Q: The target is a type II toxin-antitoxin system HicA family toxin from an unclassified Clostridium: MRDGIREDILNCLQKHPADFNNLLEMMNDKGYEIKRGKHTAIRGKEQKRFIRFRSLGEEFSEGNLKKVIAGEMAPPTKNEKPNMPE

The starting antibody Fv, numbered sequentially along each chain, is: VH: EVQLVESGGGLVQPGGSLRLSCAASGFTYDKYRSHWVRQAPGKGLEWVAYIYLYGGGTYYADSVKGRFTISADTSKNTAYLQMNSLRAEDTAVYYCARLLIKSKGSHIDLRYYWGQGTLVTVSS VL: DIQMTQSPSSLSASVGDRVTITCRASQSYFPIPAWYQQKPGKAPKLLIYSTDILESGVPSRFSGSGSGTDFTLTISSLQPEDFATYYCQQNFGQRMIFGQGTKVEIK

Co-folded model of the target and the binder:
Amino acid sequence: MRDGIREDILNCLQKHPADFNNLLEMMNDKGYEIKRGKHTAIRGKEQKRFIRFRSLGEEFSEGNLKKVIAGEMAPPTKNEKPNMPE
Amino acid sequence: EVQLVESGGGLVQPGGSLRLSCAASGFTYDKYRSHWVRQAPGKGLEWVAYIYLYGGGTYYADSVKGRFTISADTSKNTAYLQMNSLRAEDTAVYYCARLLIKSKGSHIDLRYYWGQGTLVTVSS
Amino acid sequence: DIQMTQSPSSLSASVGDRVTITCRASQSYFPIPAWYQQKPGKAPKLLIYSTDILESGVPSRFSGSGSGTDFTLTISSLQPEDFATYYCQQNFGQRMIFGQGTKVEIK
């Protein structure tokens, strides 16, 4: 389920991964399979197919998660709307 | 006891280069995250660069991108900051800091260890 | 851009005064703020990490609080050795973000 994968990514981000590869290690420790290549893909235990990170929503794309970990972008939220400055 | 010792500071002309070193002792693993933070005279603290010693990931402040390169030698437990194309506004005390993260369940502790600083002066 | 705004930029106080310094982040990023004390010619010294946990050896007159984007350092009864500059700090990703500092001076 894609909602479960998004939740697990957010939980891992809360642990301040050192870089994107470290985020992938944290996801692997949660039982996800990681496929490297031109586009990093992920599969949960009960899933038959790998999916690209972008398939979870643009805010969860590999490129955007790299920016989040770098501190160049705010992390995704549970709702799909970006945080607005006040 | 955890210790960080910076070295390599000095006087350099604009456009010049310097290489700073941050030697660590009392740490048990190379999974630490190393930072450089600088402080211009009379000013606040400004983050400069980051490296993950284990994985080699690097990030830079916009003010130094393309001019500064952070690197590490994990066998010597040492991080480096190569500073090229130096400008007057780069004049600062440069501190290294190492982040230790400890997690237990959902609890996360972020703790930085700091060196004493090394002065870089960029002046004609 | 992520910014940390400290208030006030400076203050004058007497020994025994209660001092409050505030720090506001422009955005929230899994906040685990820290507070540092810095004296001239010295590296920053960690006082408080993870919002409200005192570092070993830090006197109990120092306390931290806050949530979301708003955080506070309090010195309940200012001592002569507390005249220094104070900084708040958070990690936004792997980037360390500092407040601009608050100088605490003797009145």

A: All structures and changes in binding described here are predictions, not measurements.

Q: What happens on mutating heavy-chain isoleucine 108 to glycine?

A: The mutation is computed to be unfavorable, so the starting antibody remains the working design. Isoleucine rests against target Lys15, whereas glycine has no side chain and makes no lasting contact. New light-chain contacts with target His16 and Ile69 apparently do not compensate.

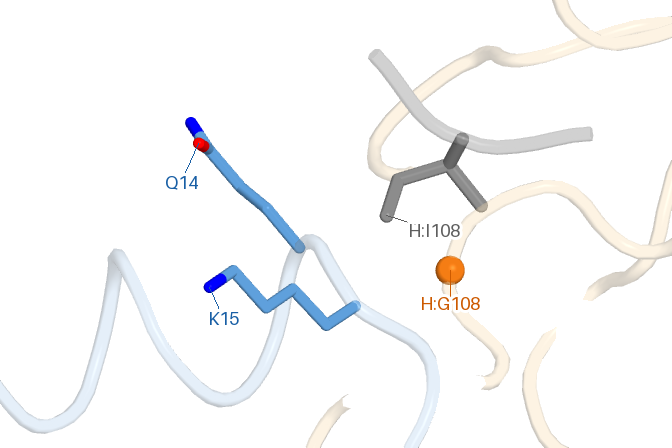
Heavy-chain isoleucine 108 to glycine near target Gln14 and Lys15, with the old side chain gray, the new residue orange and the target blue. The close-ups each come from a single predicted structure, whose polar contacts are dashed; the text follows the consensus of the predictions, so the two can differ.

Q: What about heavy-chain isoleucine 108 to valine together with light-chain glutamine 94 to threonine?

A: This pair is computed to be favorable and enters the working design. Valine preserves the contact with target Lys15. Threonine gives up glutamine's hydrogen bond to the target Pro17 backbone and its contact with Ala18. It keeps the backbone-to-backbone bond with target Ile69, while adding packing and another hydrogen bond there. The shorter polar side chain may fit better, but neither mutation can be credited alone.

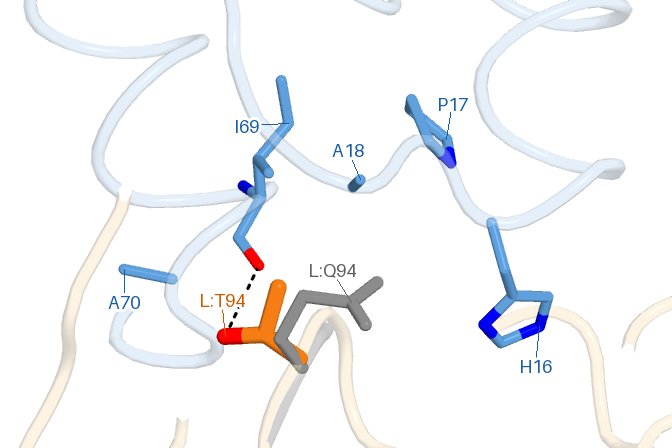
Light-chain glutamine 94 to threonine beside target Pro17, Ala18 and Ile69.

Q: And heavy-chain arginine 33 to proline?

A: That is computed to be strongly unfavorable and is dropped. Arginine hydrogen-bonds to the target His16 backbone and lies against Ala18. The variant has no reliable bound structure, plausibly because proline cannot donate that bond and also constrains the antibody's backbone.

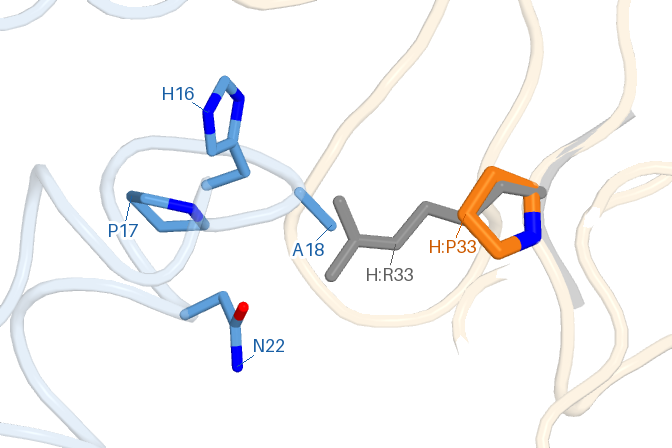
Heavy-chain arginine 33 to proline, overlaid on the earlier pose near target His16 and Ala18.

Q: How does heavy-chain glycine 55 to serine fare?

A: Serine is computed to be favorable and is kept. Glycine only grazes target Asp19, while serine hydrogen-bonds to it. A small hydroxyl group is a natural partner for a carboxylate, which probably explains the gain.

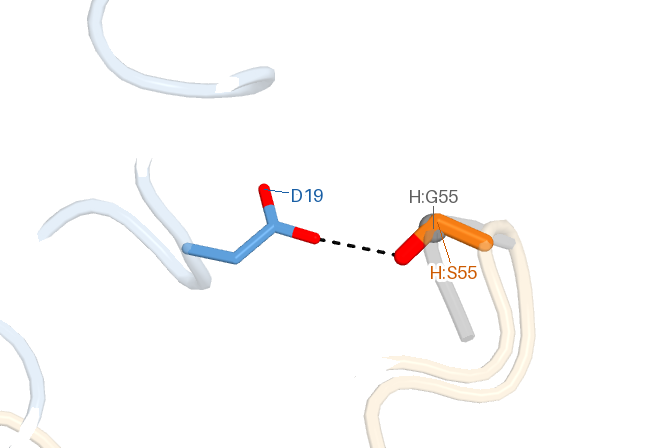
Heavy-chain glycine 55 to serine beside target Asp19.

Q: What if heavy-chain valine 108 returns to isoleucine and light-chain threonine 94 to glutamine?

A: The reversal is computed to be unfavorable, so valine and threonine stay. Isoleucine still meets target Lys15. Glutamine hydrogen-bonds to the target backbone at both Pro17 and Ile69, but leans on Ala18 in place of Ile69. Fit may matter more than added hydrogen bonding, though the two mutations remain unseparated.

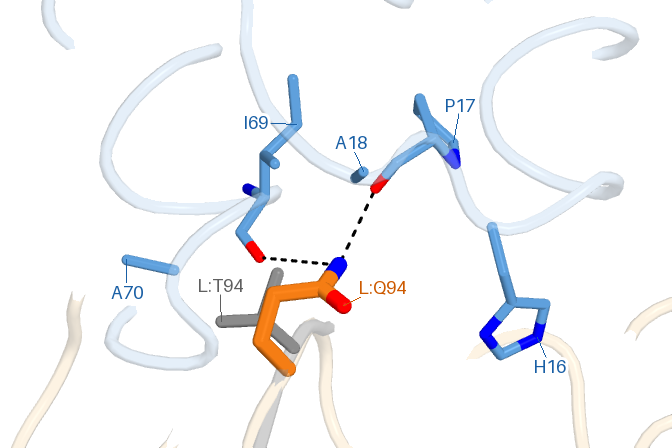
Light-chain threonine 94 to glutamine beside target Pro17, Ala18 and Ile69.

Q: What does light-chain phenylalanine 30 to tyrosine do?

A: It is computed to be neutral, and phenylalanine stays. Either ring sits against target Leu13, Gln14 and Pro75, and the backbone hydrogen bond to target His16 persists. The added hydroxyl finds no evident partner.

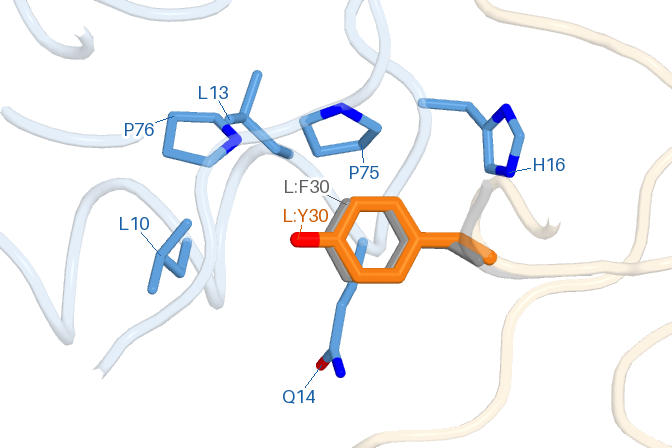
Light-chain phenylalanine 30 to tyrosine among target Leu13, Gln14, His16 and Pro75.

Q: And heavy-chain tyrosine 59 to glutamate?

A: Computed to be strongly unfavorable, this variant is set aside. Tyrosine covers target Ala70, and with glutamate the antibody cannot be placed with confidence. A charged carboxylate is probably a poor substitute for a broad ring over that small nonpolar residue.

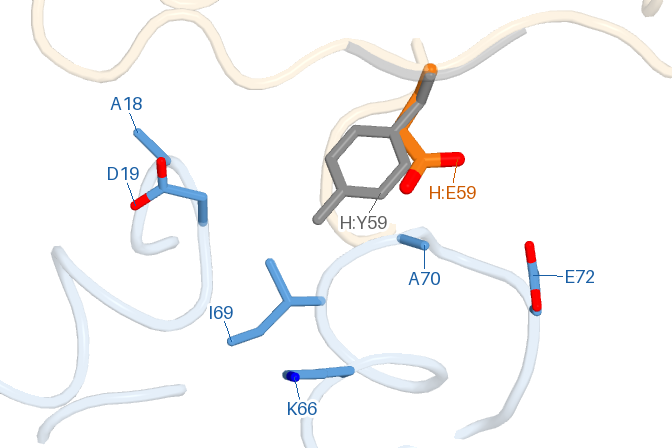
Heavy-chain tyrosine 59 to glutamate, overlaid on the earlier pose near target Ile69, Ala70 and Glu72.

Q: What comes of heavy-chain tyrosine 50 to serine with light-chain phenylalanine 30 to leucine?

A: Together they are computed to be highly unfavorable, and neither is kept. Tyrosine hydrogen-bonds to the target Ala18 backbone, while phenylalanine spans target Leu13, Gln14 and Pro75. No dependable pose emerges for the variant. Serine may lack the reach, or leucine the flat surface, and either or both could be responsible.

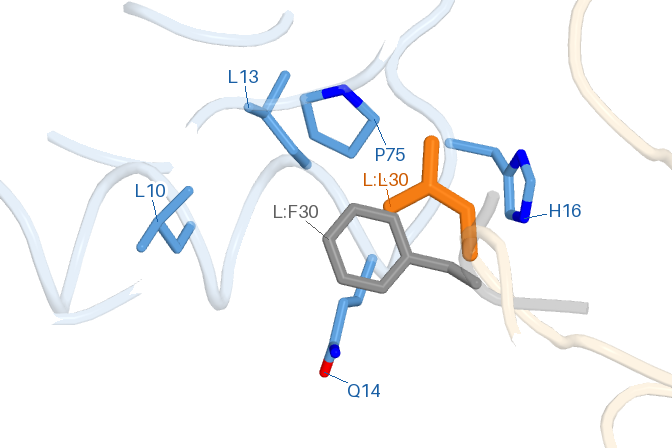
Light-chain phenylalanine 30 to leucine near target Leu13, Gln14 and Pro75.

Q: How about light-chain tyrosine 29 to isoleucine?

A: The variant is computed to be strongly unfavorable, so tyrosine remains. In this working design, the ring contacts target His16, Val68 and Pro75, and the hydroxyl bonds to the Val68 backbone. Isoleucine merely brushes target His16, and heavy-chain Gly105 loses its backbone hydrogen bond to target Lys15. These combined losses probably account for the drop here.

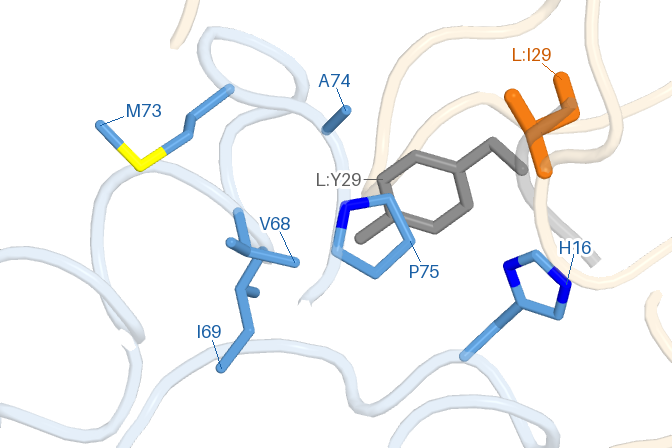
Light-chain tyrosine 29 to isoleucine near target His16, Val68 and Pro75.

Q: What about heavy-chain serine 55 to histidine plus light-chain isoleucine 32 to tyrosine?

A: The combination is computed to be very unfavorable and is discarded. Beforehand, serine bonds to target Asp19 and isoleucine lightly touches target His16. Afterward, the binding arrangement is uncertain. Either larger ring might crowd the interface, but their effects cannot be told apart.

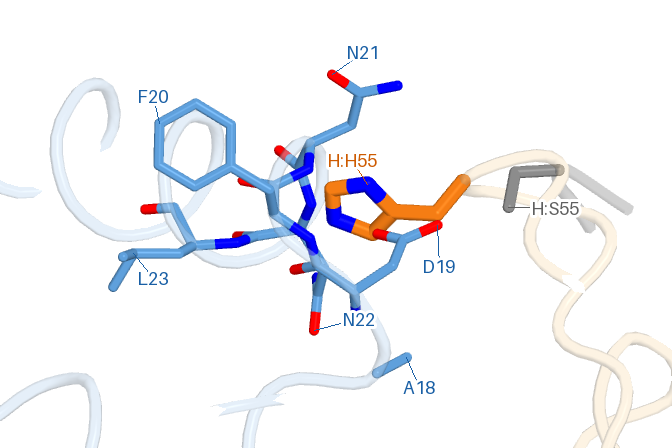
Heavy-chain serine 55 to histidine, overlaid on the earlier pose near target Ala18, Asp19 and Asn22.

Q: And heavy-chain serine 106 to asparagine?

A: Computed binding is essentially unchanged, so serine stays. Both residues only skim target Gln14, suggesting that this position contributes little.

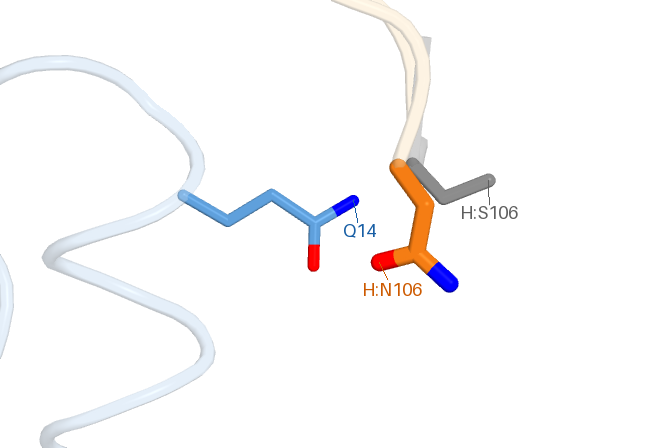
Heavy-chain serine 106 to asparagine near target Gln14.

Q: How does light-chain serine 28 to arginine turn out?

A: Arginine is computed to be unfavorable and is not adopted. Serine scarcely reaches target Pro75, and arginine makes only glancing contact with target Ala74 and Pro75. The contacts do not explain the decline.

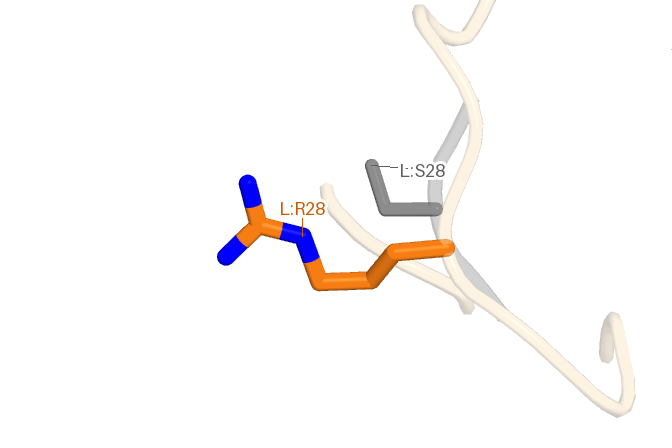
Light-chain serine 28 to arginine, with no target residue close enough to be drawn.

Q: What happens with heavy-chain glycine 57 to threonine?

A: This mutation is computed to be favorable and joins the working design. Glycine has no stable target contact, whereas threonine both hydrogen-bonds to target Asp19 and nestles against it. Light-chain Thr94 also gains contact with target Ala18. The benefit probably comes from giving the aspartate another hydroxyl partner alongside heavy-chain Ser55.

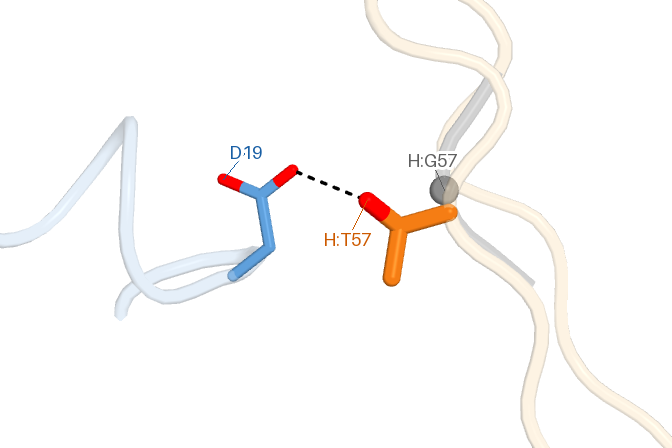
Heavy-chain glycine 57 to threonine beside target Asp19.

Q: And light-chain tyrosine 29 to phenylalanine?

A: The computed effect is neutral, and tyrosine is retained. Tyrosine now rests only on target Pro75, while phenylalanine meets target Val68 as well. With no hydrogen bond to the target at stake, the hydroxyl appears dispensable.

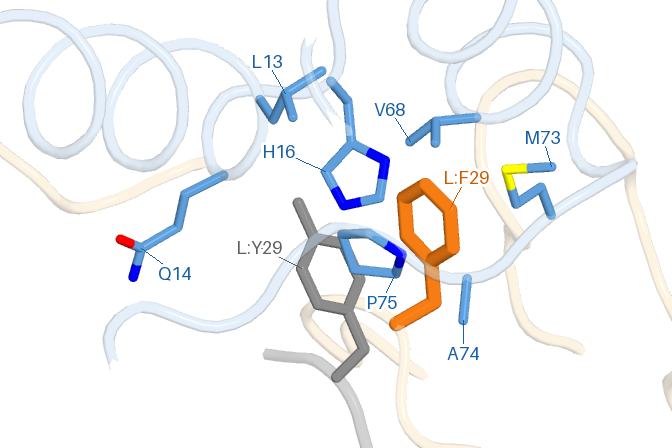
Light-chain tyrosine 29 to phenylalanine near target Val68 and Pro75.

Q: What does light-chain tyrosine 29 to isoleucine do in this working design?

A: This time it is computed to be neutral, and the working design stands. Both side chains lie against target Pro75. Tyrosine no longer has its earlier contacts with target His16 and Val68, so there is presumably less to lose. A mutation's cost can depend on the rest of the antibody.

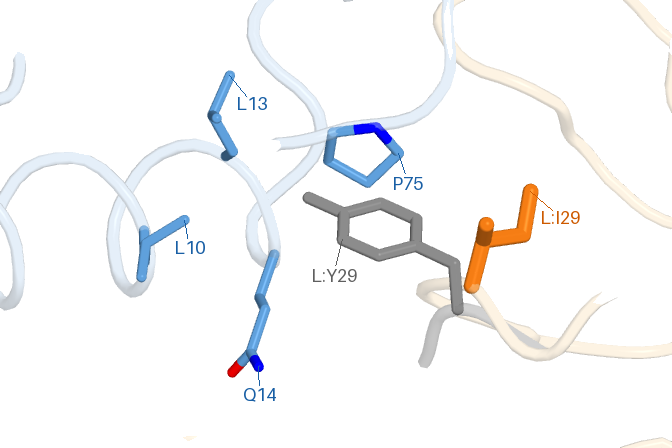
Light-chain tyrosine 29 to isoleucine near target Leu13, Gln14 and Pro75.

Q: What about light-chain tyrosine 29 to lysine with light-chain phenylalanine 92 to tryptophan?

A: That pair is computed to be strongly unfavorable and is left out. Tyrosine's contact with target Pro75 disappears, as do phenylalanine's with target Gly71, Met73 and Ala74. The antibody sits differently, with lysine grazing target Asp29 and tryptophan against target Glu25. The new charge, the bulkier ring or both may disrupt the fit to the original, largely nonpolar patch.

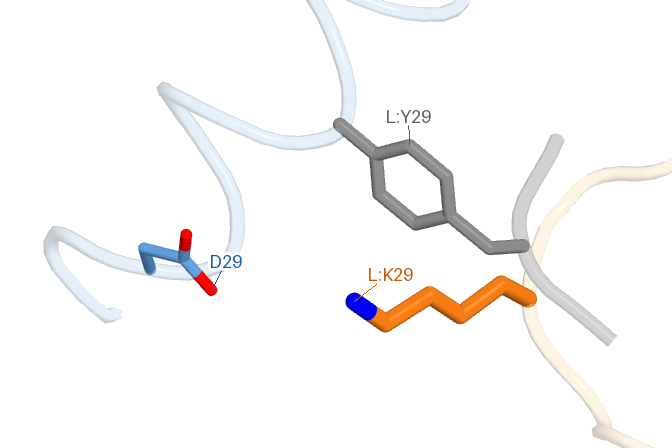
Light-chain tyrosine 29 to lysine near target Asp29, with the earlier antibody overlaid on the new pose.

Q: And heavy-chain serine 103 to threonine?

A: It is computed to make little difference, so serine remains. Threonine settles against target Lys15, which serine hardly reaches, but the extra contact brings no clear predicted gain.

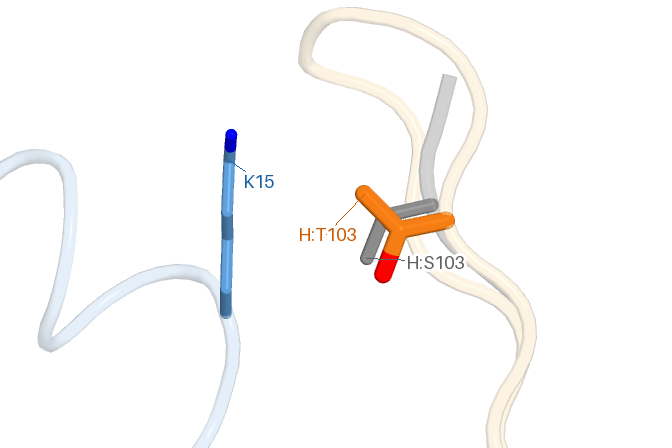
Heavy-chain serine 103 to threonine beside target Lys15.

Q: Which design comes out best overall?

A: The best carries heavy-chain glycine 55 to serine, glycine 57 to threonine and isoleucine 108 to valine, plus light-chain glutamine 94 to threonine. It is computed to be far more favorable than the start, with a confidently modelled interface. Its sequence is: VH: EVQLVESGGGLVQPGGSLRLSCAASGFTYDKYRSHWVRQAPGKGLEWVAYIYLYSGTTYYADSVKGRFTISADTSKNTAYLQMNSLRAEDTAVYYCARLLIKSKGSHVDLRYYWGQGTLVTVSS VL: DIQMTQSPSSLSASVGDRVTITCRASQSYFPIPAWYQQKPGKAPKLLIYSTDILESGVPSRFSGSGSGTDFTLTISSLQPEDFATYYCQQNFGTRMIFGQGTKVEIK

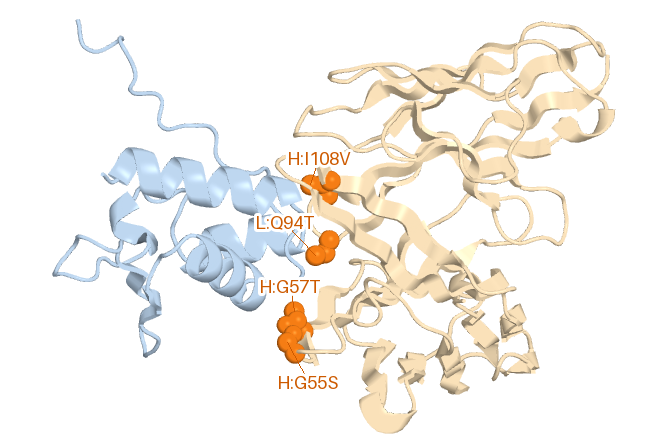
The whole final complex, with the target pale blue, the antibody pale orange and the side chains that differ from the start as orange spheres.

Q: What does this target want from a binder?

A: The predictions favor small hydroxyl side chains at heavy-chain 55 and 57 to engage target Asp19. They support keeping heavy-chain Arg33 and Tyr50, long hydrogen-bond donors that reach the target backbone at His16 and Ala18. They also favor nonpolar heavy-chain Val108 against target Lys15, paired with compact, polar light-chain Thr94 at target Ile69.

Aromatic rings supply much of the modelled packing: heavy-chain Tyr59 on target Ala70, light-chain Phe30 on target Gln14, and light-chain Phe92 on target Gly71, Met73 and Ala74. The case for heavy-chain Tyr50 and both phenylalanines rests on paired mutations, so it is less certain. Light-chain 29, beside target Pro75, accepts a ring or isoleucine once heavy-chain Thr57 is present.

The predictions argue against proline at heavy-chain 33, glutamate at heavy-chain 59, glycine at heavy-chain 108 and arginine at light-chain 28. They also disfavor enlarging heavy-chain 55 and light-chain 32 together, or combining light-chain Lys29 with Trp92.